# Sequence changes in a minibinder against phospholipase A2 CM-II

The target was acidic phospholipase A2 CM-II from Bitis.

Target sequence: DLTQFGNMINKMGQSVFDYIYYGCYCGWGGQGKPRDATDRCCFVHDCCYGKMGTYDTKWTSYKYEFQDGDIICGDKDPQKKELCECDRVAAICFANSRNTYNSKYFGYSSSKCTETEQC

Starting binder sequence: MSEENEEVVEFLNSLLEEFLRRNPTEAELEIFLDYVEKFLEGLENVKVSEEDEERRKVKIELAKRMIRILKKERERMRQ

A model of the two together, with the target as the first chain:
Amino acid sequence: DLTQFGNMINKMGQSVFDYIYYGCYCGWGGQGKPRDATDRCCFVHDCCYGKMGTYDTKWTSYKYEFQDGDIICGDKDPQKKELCECDRVAAICFANSRNTYNSKYFGYSSSKCTETEQC
Amino acid sequence: MSEENEEVVEFLNSLLEEFLRRNPTEAELEIFLDYVEKFLEGLENVKVSEEDEERRKVKIELAKRMIRILKKERERMRQ
Repeated sequence: DLTQFGNMINKMGQSVFDYIYYGCYCGWGGQGKPRDATDRCCFVHDCCYGKMGTYDTKWTSYKYEFQDGDIICGDKDPQKKELCECDRVAAICFANSRNTYNSKYFGYSSSKCTETEQC
Repeated sequence: MSEENEEVVEFLNSLLEEFLRRNPTEAELEIFLDYVEKFLEGLENVKVSEEDEERRKVKIELAKRMIRILKKERERMRQ
């Protein structure tokens, strides 16, 4: 669920707003080559969703907890657990990549996103 | 209001509050407004499980309120 993902991003110390339209892959949809480490987090996240099929990944809720600065994906449904792991990995990836975040990629034009990289 | 609905409400309100606290440019506002409009469109066009239907309805109502607030702010910036 996208709001659950947003909570993970916040819990790992980042602002969700910084990732709603960033590079070629952060936000709605995606194409081209990822621009930097942050954009690659989003590319990998999009690929992770793709392994689960294309529908309902954004809107399916799962059970998860925050514990001692970590995200615990404890849903008993294996599919929901895997969906949760996609989001957890991306939230951690954003935090680990913060040092190279560049605001020039915020609101980046999709017309510059050519030569789509394959998962 | 259930605990899961409180999570959605808290998240969306804090996102809006953080956005406004940054003193956004009109361009940044247009980006956020477009994002929320696509979020609402996705919610209105998806069929979710029964366990997620209440969350979906709460998100729709909050997204509509956010859009209204953001459009009012956009008009203020253009004046």

All structures and binding outcomes described here were predicted computationally, not measured.

## Round 1: Val9Ala

Binder Val9, in helix 1, made no stable contact with the target. Against the starting design, the Val9Ala variant tied on predicted affinity and was not kept. Alanine made no stable contact either, which probably explains the tie.

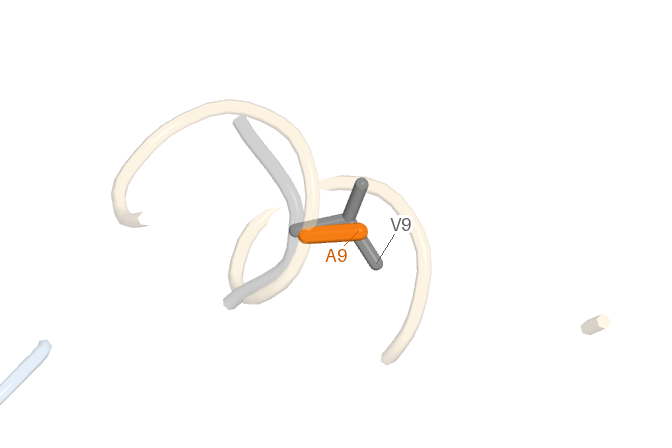
Val9Ala, with the old side chain gray and the new one orange; target residues, blue in other close-ups, are too distant to appear. The close-ups each come from a single predicted structure, whose polar contacts are dashed; the text counts only contacts that most of the models share.

## Round 2: Leu62Ile

Binder Leu62, in helix 3, had no lasting target contact. Predicted binding with Leu62Ile was stronger than with the starting design, and the variant became the current lead. Isoleucine also stayed off the target. Nearby, binder Arg55 exchanged packing against target Ser61 for a hydrogen bond and lost its salt bridge to target Asp1. These shifts did not clearly explain the gain.

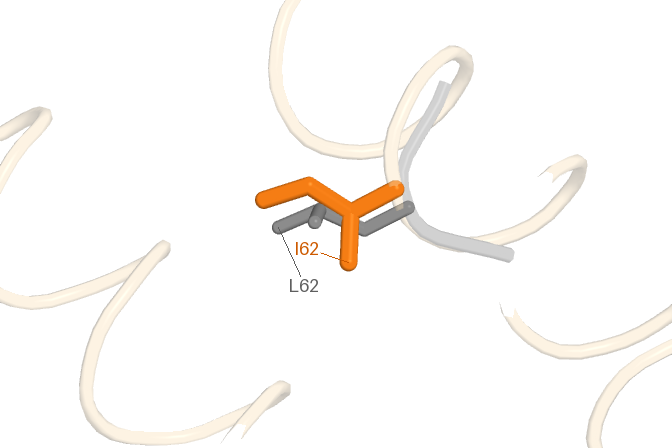
Leu62Ile, with no target residue near enough to show.

## Round 3: Phe11Met

Binder Phe11, in helix 1, lay against target Thr3, Gly6, Asn7 and Val16. With Phe11Met applied, binding was predicted to be maintained, and the current lead stood. Methionine reached the same residues, suggesting that this patch did not require an aromatic ring.

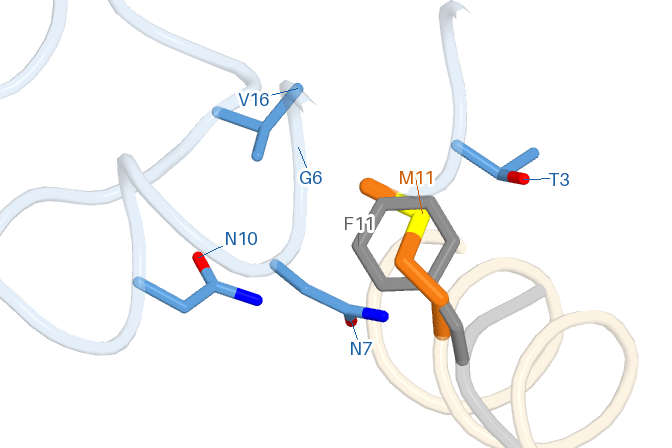
Phe11Met beside target Thr3, Gly6, Asn7, Asn10 and Val16.

## Round 4: Glu7Asn, Tyr35Leu and Lys38Glu

Binder Glu7, in helix 1, hydrogen-bonded to target Asn7 and Tyr64. In helix 2, Tyr35 rested on target Ile20 and Trp28, and Lys38 on the same tryptophan. Against the current lead, this variant lost heavily on predicted affinity and was discarded.

The new asparagine had no stable partner, Leu35 kept the tyrosine's contacts, and Glu38 only grazed target Trp28. Binder Ile31 and Phe32 both lost target Ile20, and Ile31 also lost target Phe106. Looser hydrophobic packing along helix 2 may have contributed, although no change was isolated.

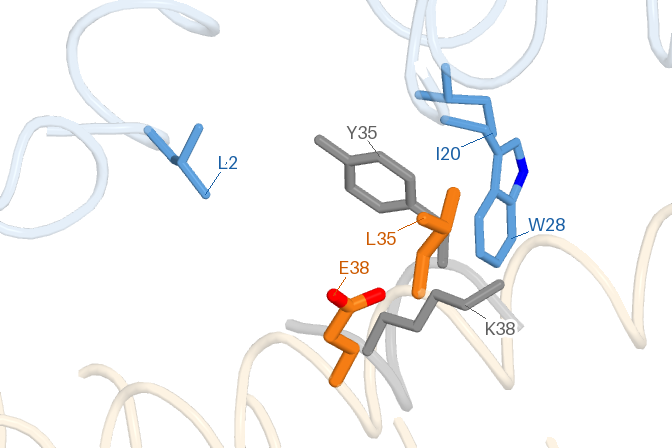
Tyr35Leu and Lys38Glu with target Leu2, Ile20 and Trp28.

## Round 5: Glu7Thr, Glu28Tyr and Phe39Tyr

Binder Glu7 hydrogen-bonded to target Asn7 and Tyr64. In helix 2, Glu28 brushed target Phe106, and Phe39 sat against target Leu2 and Trp59. Modelled binding was far weaker than for the current lead, and the changes were dropped.

Thr7 scarcely reached target Asn7, whereas Tyr28 settled against target Phe106 and Tyr39 added target Trp28. Binder Asp52 lost its bond to the target Ser61 backbone, and Lys59 left target Thr3. Placing the Tyr39 hydroxyl among hydrophobic residues was one possible cost.

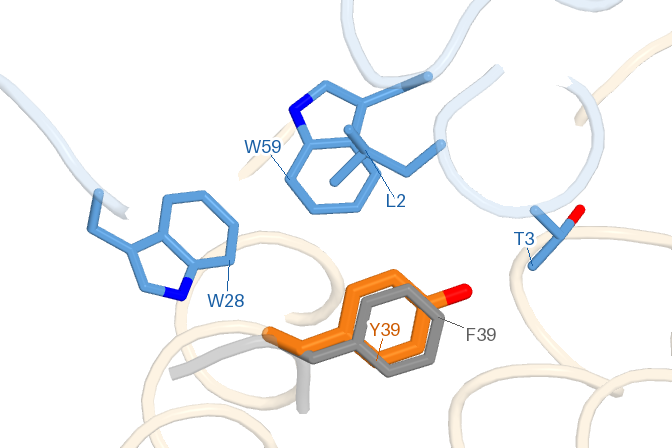
Phe39Tyr among target Leu2, Thr3, Trp28 and Trp59.

## Round 6: Lys38Asp, Asp52Tyr and Lys59Gln

Binder Lys38 leaned on target Trp28. In helix 3, Asp52 hydrogen-bonded to the backbone and side chain of target Ser61, while Lys59 formed a salt bridge with target Asp1 and touched Thr3. With these changes applied, predicted binding was reduced, so none was kept.

Asp38 still met target Trp28. Tyr52 retained the backbone bond but replaced the side-chain bond with one to target Lys80. Gln59 barely reached its former partners. Losing the lysine's charge pair may have mattered, although binder Arg55 regained its own bridge to target Asp1.

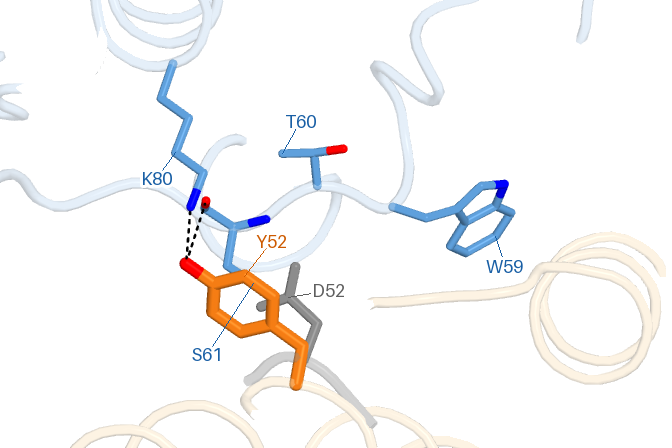
Asp52Tyr near target Trp59, Thr60, Ser61 and Lys80.

## Round 7: Ala27Arg, Tyr35Phe and Leu43Ala

In binder helix 2, Ala27 had no stable contact, Tyr35 lay on target Ile20 and Trp28, and Leu43 met target Trp59. The variant won on predicted affinity and replaced the current lead.

Arg27 hydrogen-bonded to the backbone of target Phe106 and Gly107, while Phe35 and Ala43 kept their predecessors' partners. Binder Arg55 regained bonds to target Asp1 and Thr3. Arginine's long side chain suits donating hydrogen bonds to a loop backbone and plausibly helped, but the gain belonged to the three changes together.

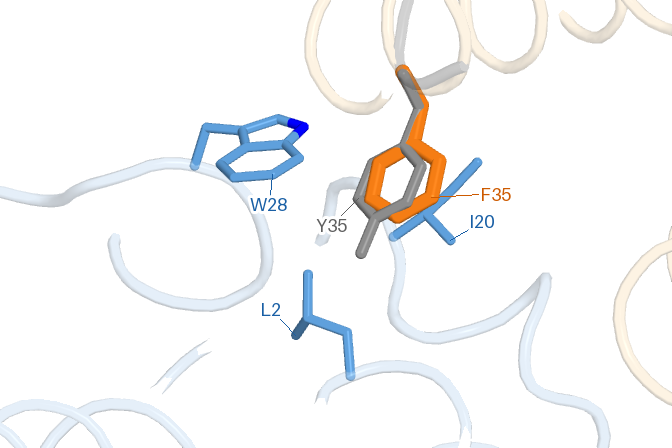
Tyr35Phe with target Leu2, Ile20 and Trp28.

## Round 8: Val8Ala, Glu18Ser and Glu26Leu

Binder Val8 (helix 1) grazed target Thr3, while Glu18 (helix 1) and Glu26 (helix 2) lacked stable partners. Predicted binding was equivalent to that of the current lead, which was retained. Ala8 and binder Phe39 settled against target Thr3, apparently to little effect, and the other new residues stayed unengaged.

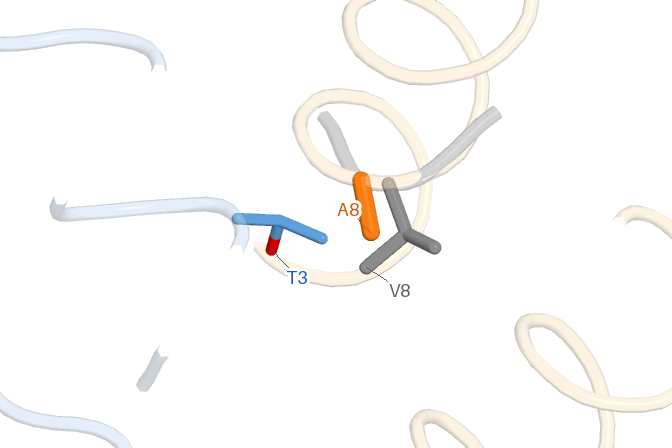
Val8Ala beside target Thr3.

## Round 9: Phe35Tyr, Ala43Leu and Asp52Asn

Binder Phe35 contacted target Ile20 and Trp28, Ala43 touched target Trp59, and Asp52 hydrogen-bonded to target Ser61. With these changes applied, computed binding was reduced, and the variant was set aside.

All three positions kept their contacts, although binder Val46 lost target Asp56 and Lys59 lost target Trp59. Because Arg27 remained, the loss implicated the two reversions, the removed charge at position 52, or both.

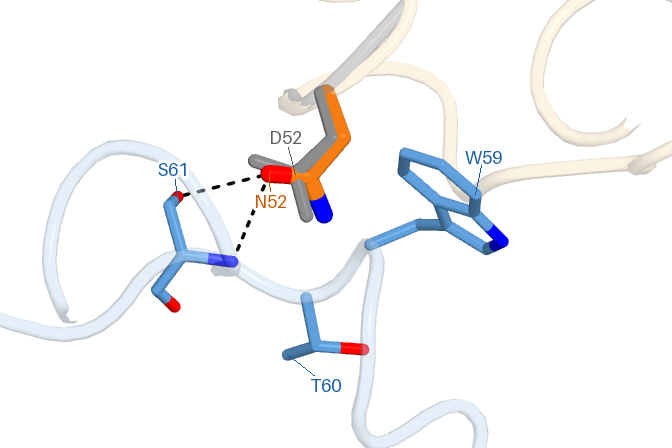
Asp52Asn near target Trp59, Thr60 and Ser61.

## Round 10: Glu7Asp

Binder Glu7 hydrogen-bonded to target Asn7 and Tyr64 and lay against the latter. Against the current lead, Glu7Asp tied on predicted affinity and was not adopted. The shorter aspartate only skimmed target Gln4 and Asn7. The hydrogen bonds thus seemed dispensable, making their loss an unlikely sole cause of the results in rounds 4 and 5.

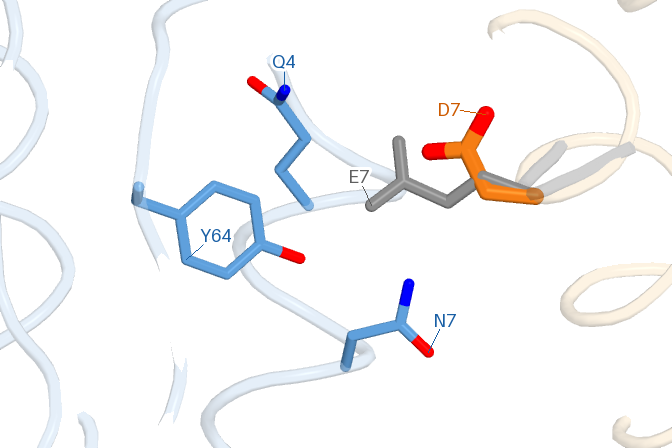
Glu7Asp with target Gln4, Asn7 and Tyr64.

## Round 11: Leu15Val

Binder Leu15, in helix 1, touched target Val16. Leu15Val and the current lead were equivalent in modelled binding, so leucine stayed. Valine met target Phe17 instead, apparently trading one hydrophobic contact for a comparable one.

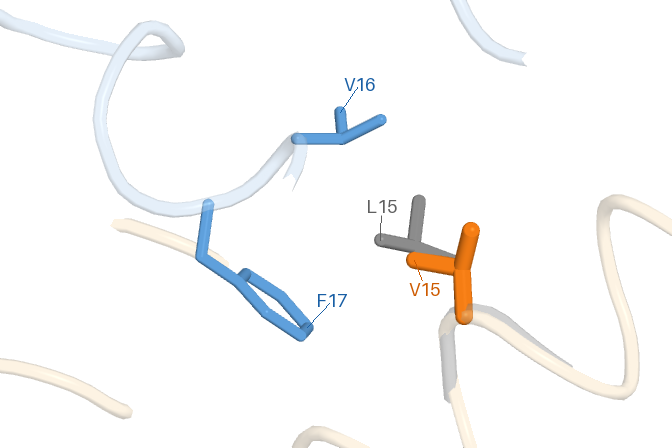
Leu15Val beside target Val16 and Phe17.

## Round 12: Glu4Ser, Val8Ala and Glu44Gln

Binder Glu4 (helix 1) and Glu44 (helix 2) had no lasting contacts, and Val8 brushed target Thr3. With these changes applied, binding was expected to be maintained, and the current lead stood. The replacements were just as peripheral, which probably explains the result.

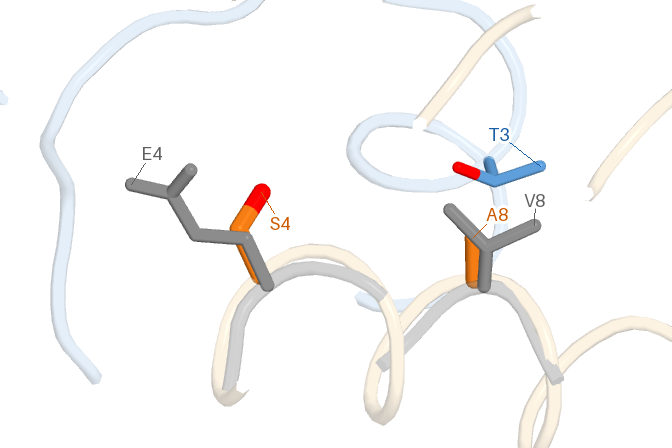
Val8Ala and Glu4Ser with target Thr3.

## Round 13: Ser49Ala

Binder Ser49 sat in the loop between helices 2 and 3, without a stable target partner. Ser49Ala tied with the current lead on computed affinity and was not kept. Alanine found no partner either, suggesting that the hydroxyl was unimportant.

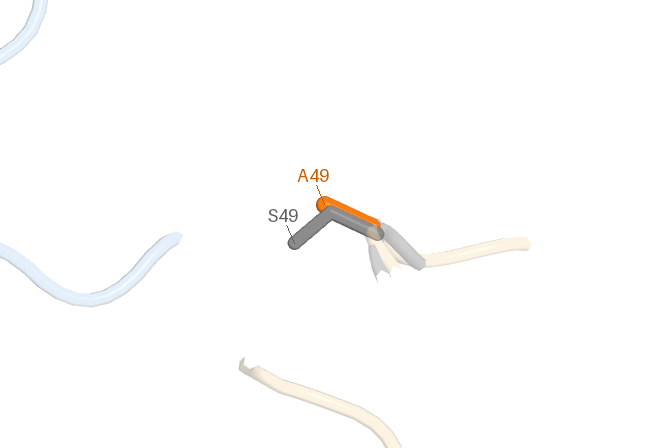
Ser49Ala, with no target residue close enough to appear.

## Round 14: Phe11Leu

Binder Phe11 now rested on target Thr3, Gly6 and Val16. Predicted binding with Phe11Leu was equivalent to that of the current lead, and phenylalanine stayed. Leucine contacted target Thr3, Gly6 and Asn7. As with methionine, a sizeable nonpolar side chain appeared sufficient.

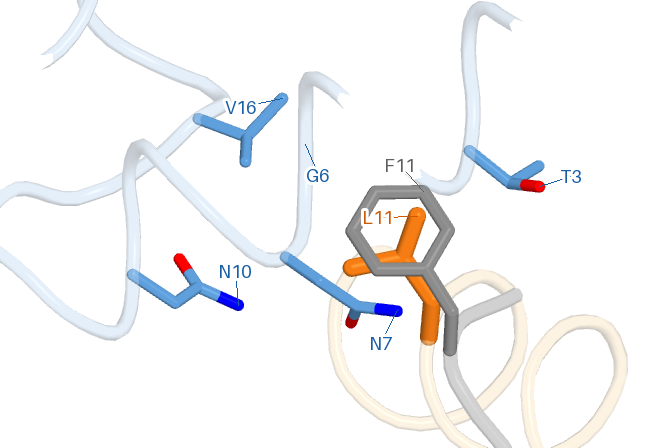
Phe11Leu among target Thr3, Gly6, Asn7, Asn10 and Val16.

## Round 15: Val8Ala, Asn23Lys and Lys71Arg

Binder Val8 lightly touched target Thr3, while Asn23 (a loop) and Lys71 (helix 3) made no stable contact. With these changes applied, modelled binding was maintained, and none was carried forward. Ala8 fitted against target Thr3 and the others remained free, consistent with minor roles for all three.

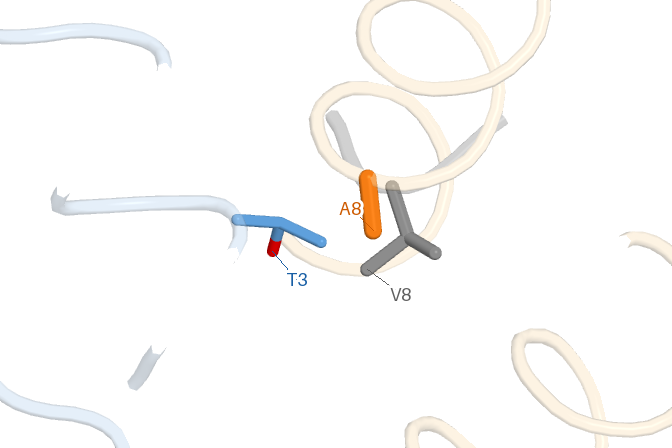
Val8Ala next to target Thr3.

## Round 16: Ala43Tyr, Glu51Leu and Arg55Asp

Binder Ala43 touched target Trp59. In helix 3, Glu51 formed a salt bridge with target Lys80, and Arg55 engaged target Asp1, Thr3 and Ser61. Against the current lead, the variant lost by a wide margin on predicted affinity and was rejected.

Tyr43 added a hydrogen bond to target Asp1, but the salt bridges at positions 51 and 55 disappeared, and Asp55 placed a negative charge near that same aspartate. Lost charge pairing and new repulsion were likely contributors, though neither was tested alone.

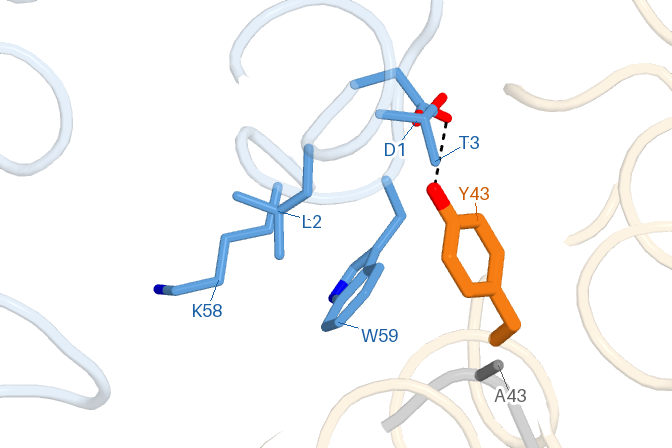
Ala43Tyr with target Asp1, Leu2, Thr3, Lys58 and Trp59.

## Final design: Ala27Arg, Tyr35Phe, Leu43Ala and Leu62Ile

The round 7 variant was the best overall. It was predicted to bind more strongly than the starting design, with a confidently modelled interface.

Final binder sequence: MSEENEEVVEFLNSLLEEFLRRNPTERELEIFLDFVEKFLEGAENVKVSEEDEERRKVKIEIAKRMIRILKKERERMRQ

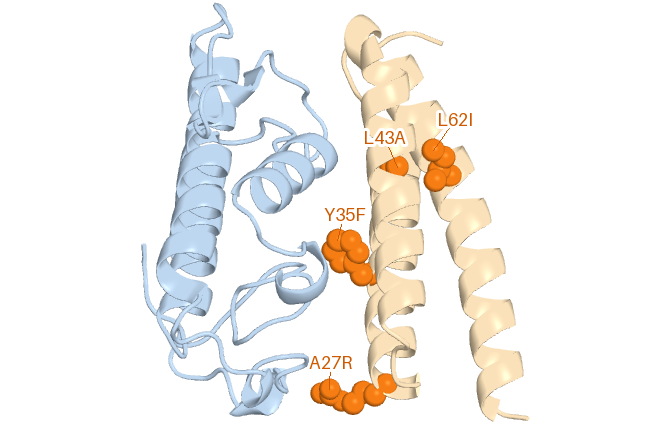
The final complex, with the target pale blue, the binder pale orange and side chains differing from the start as orange spheres.

The predictions favored a hydrophobic face on binder helix 2, with Ile31, Phe32, Phe35 and Phe39 covering a target surface that included Leu2, Phe17, Ile20, Trp28 and Trp59. Phenylalanine at binder position 35 and a small alanine at 43 were favored jointly with Arg27, which reached the target backbone at Phe106 and Gly107. On helix 1, positions 11 and 15 accepted other nonpolar side chains, and position 7 tolerated a shorter acid.

On binder helix 3, the predictions favored isoleucine at 62, away from the target, and complementary polar groups at the interface: Glu51 facing target Lys80, Asp52 bonding to target Ser61, and Arg55 and Lys59 near target Asp1. They argued against acids at binder positions 38 and 55, tyrosine at 39, and removal of the helix 3 interface charges, although each of these was tested only alongside other changes.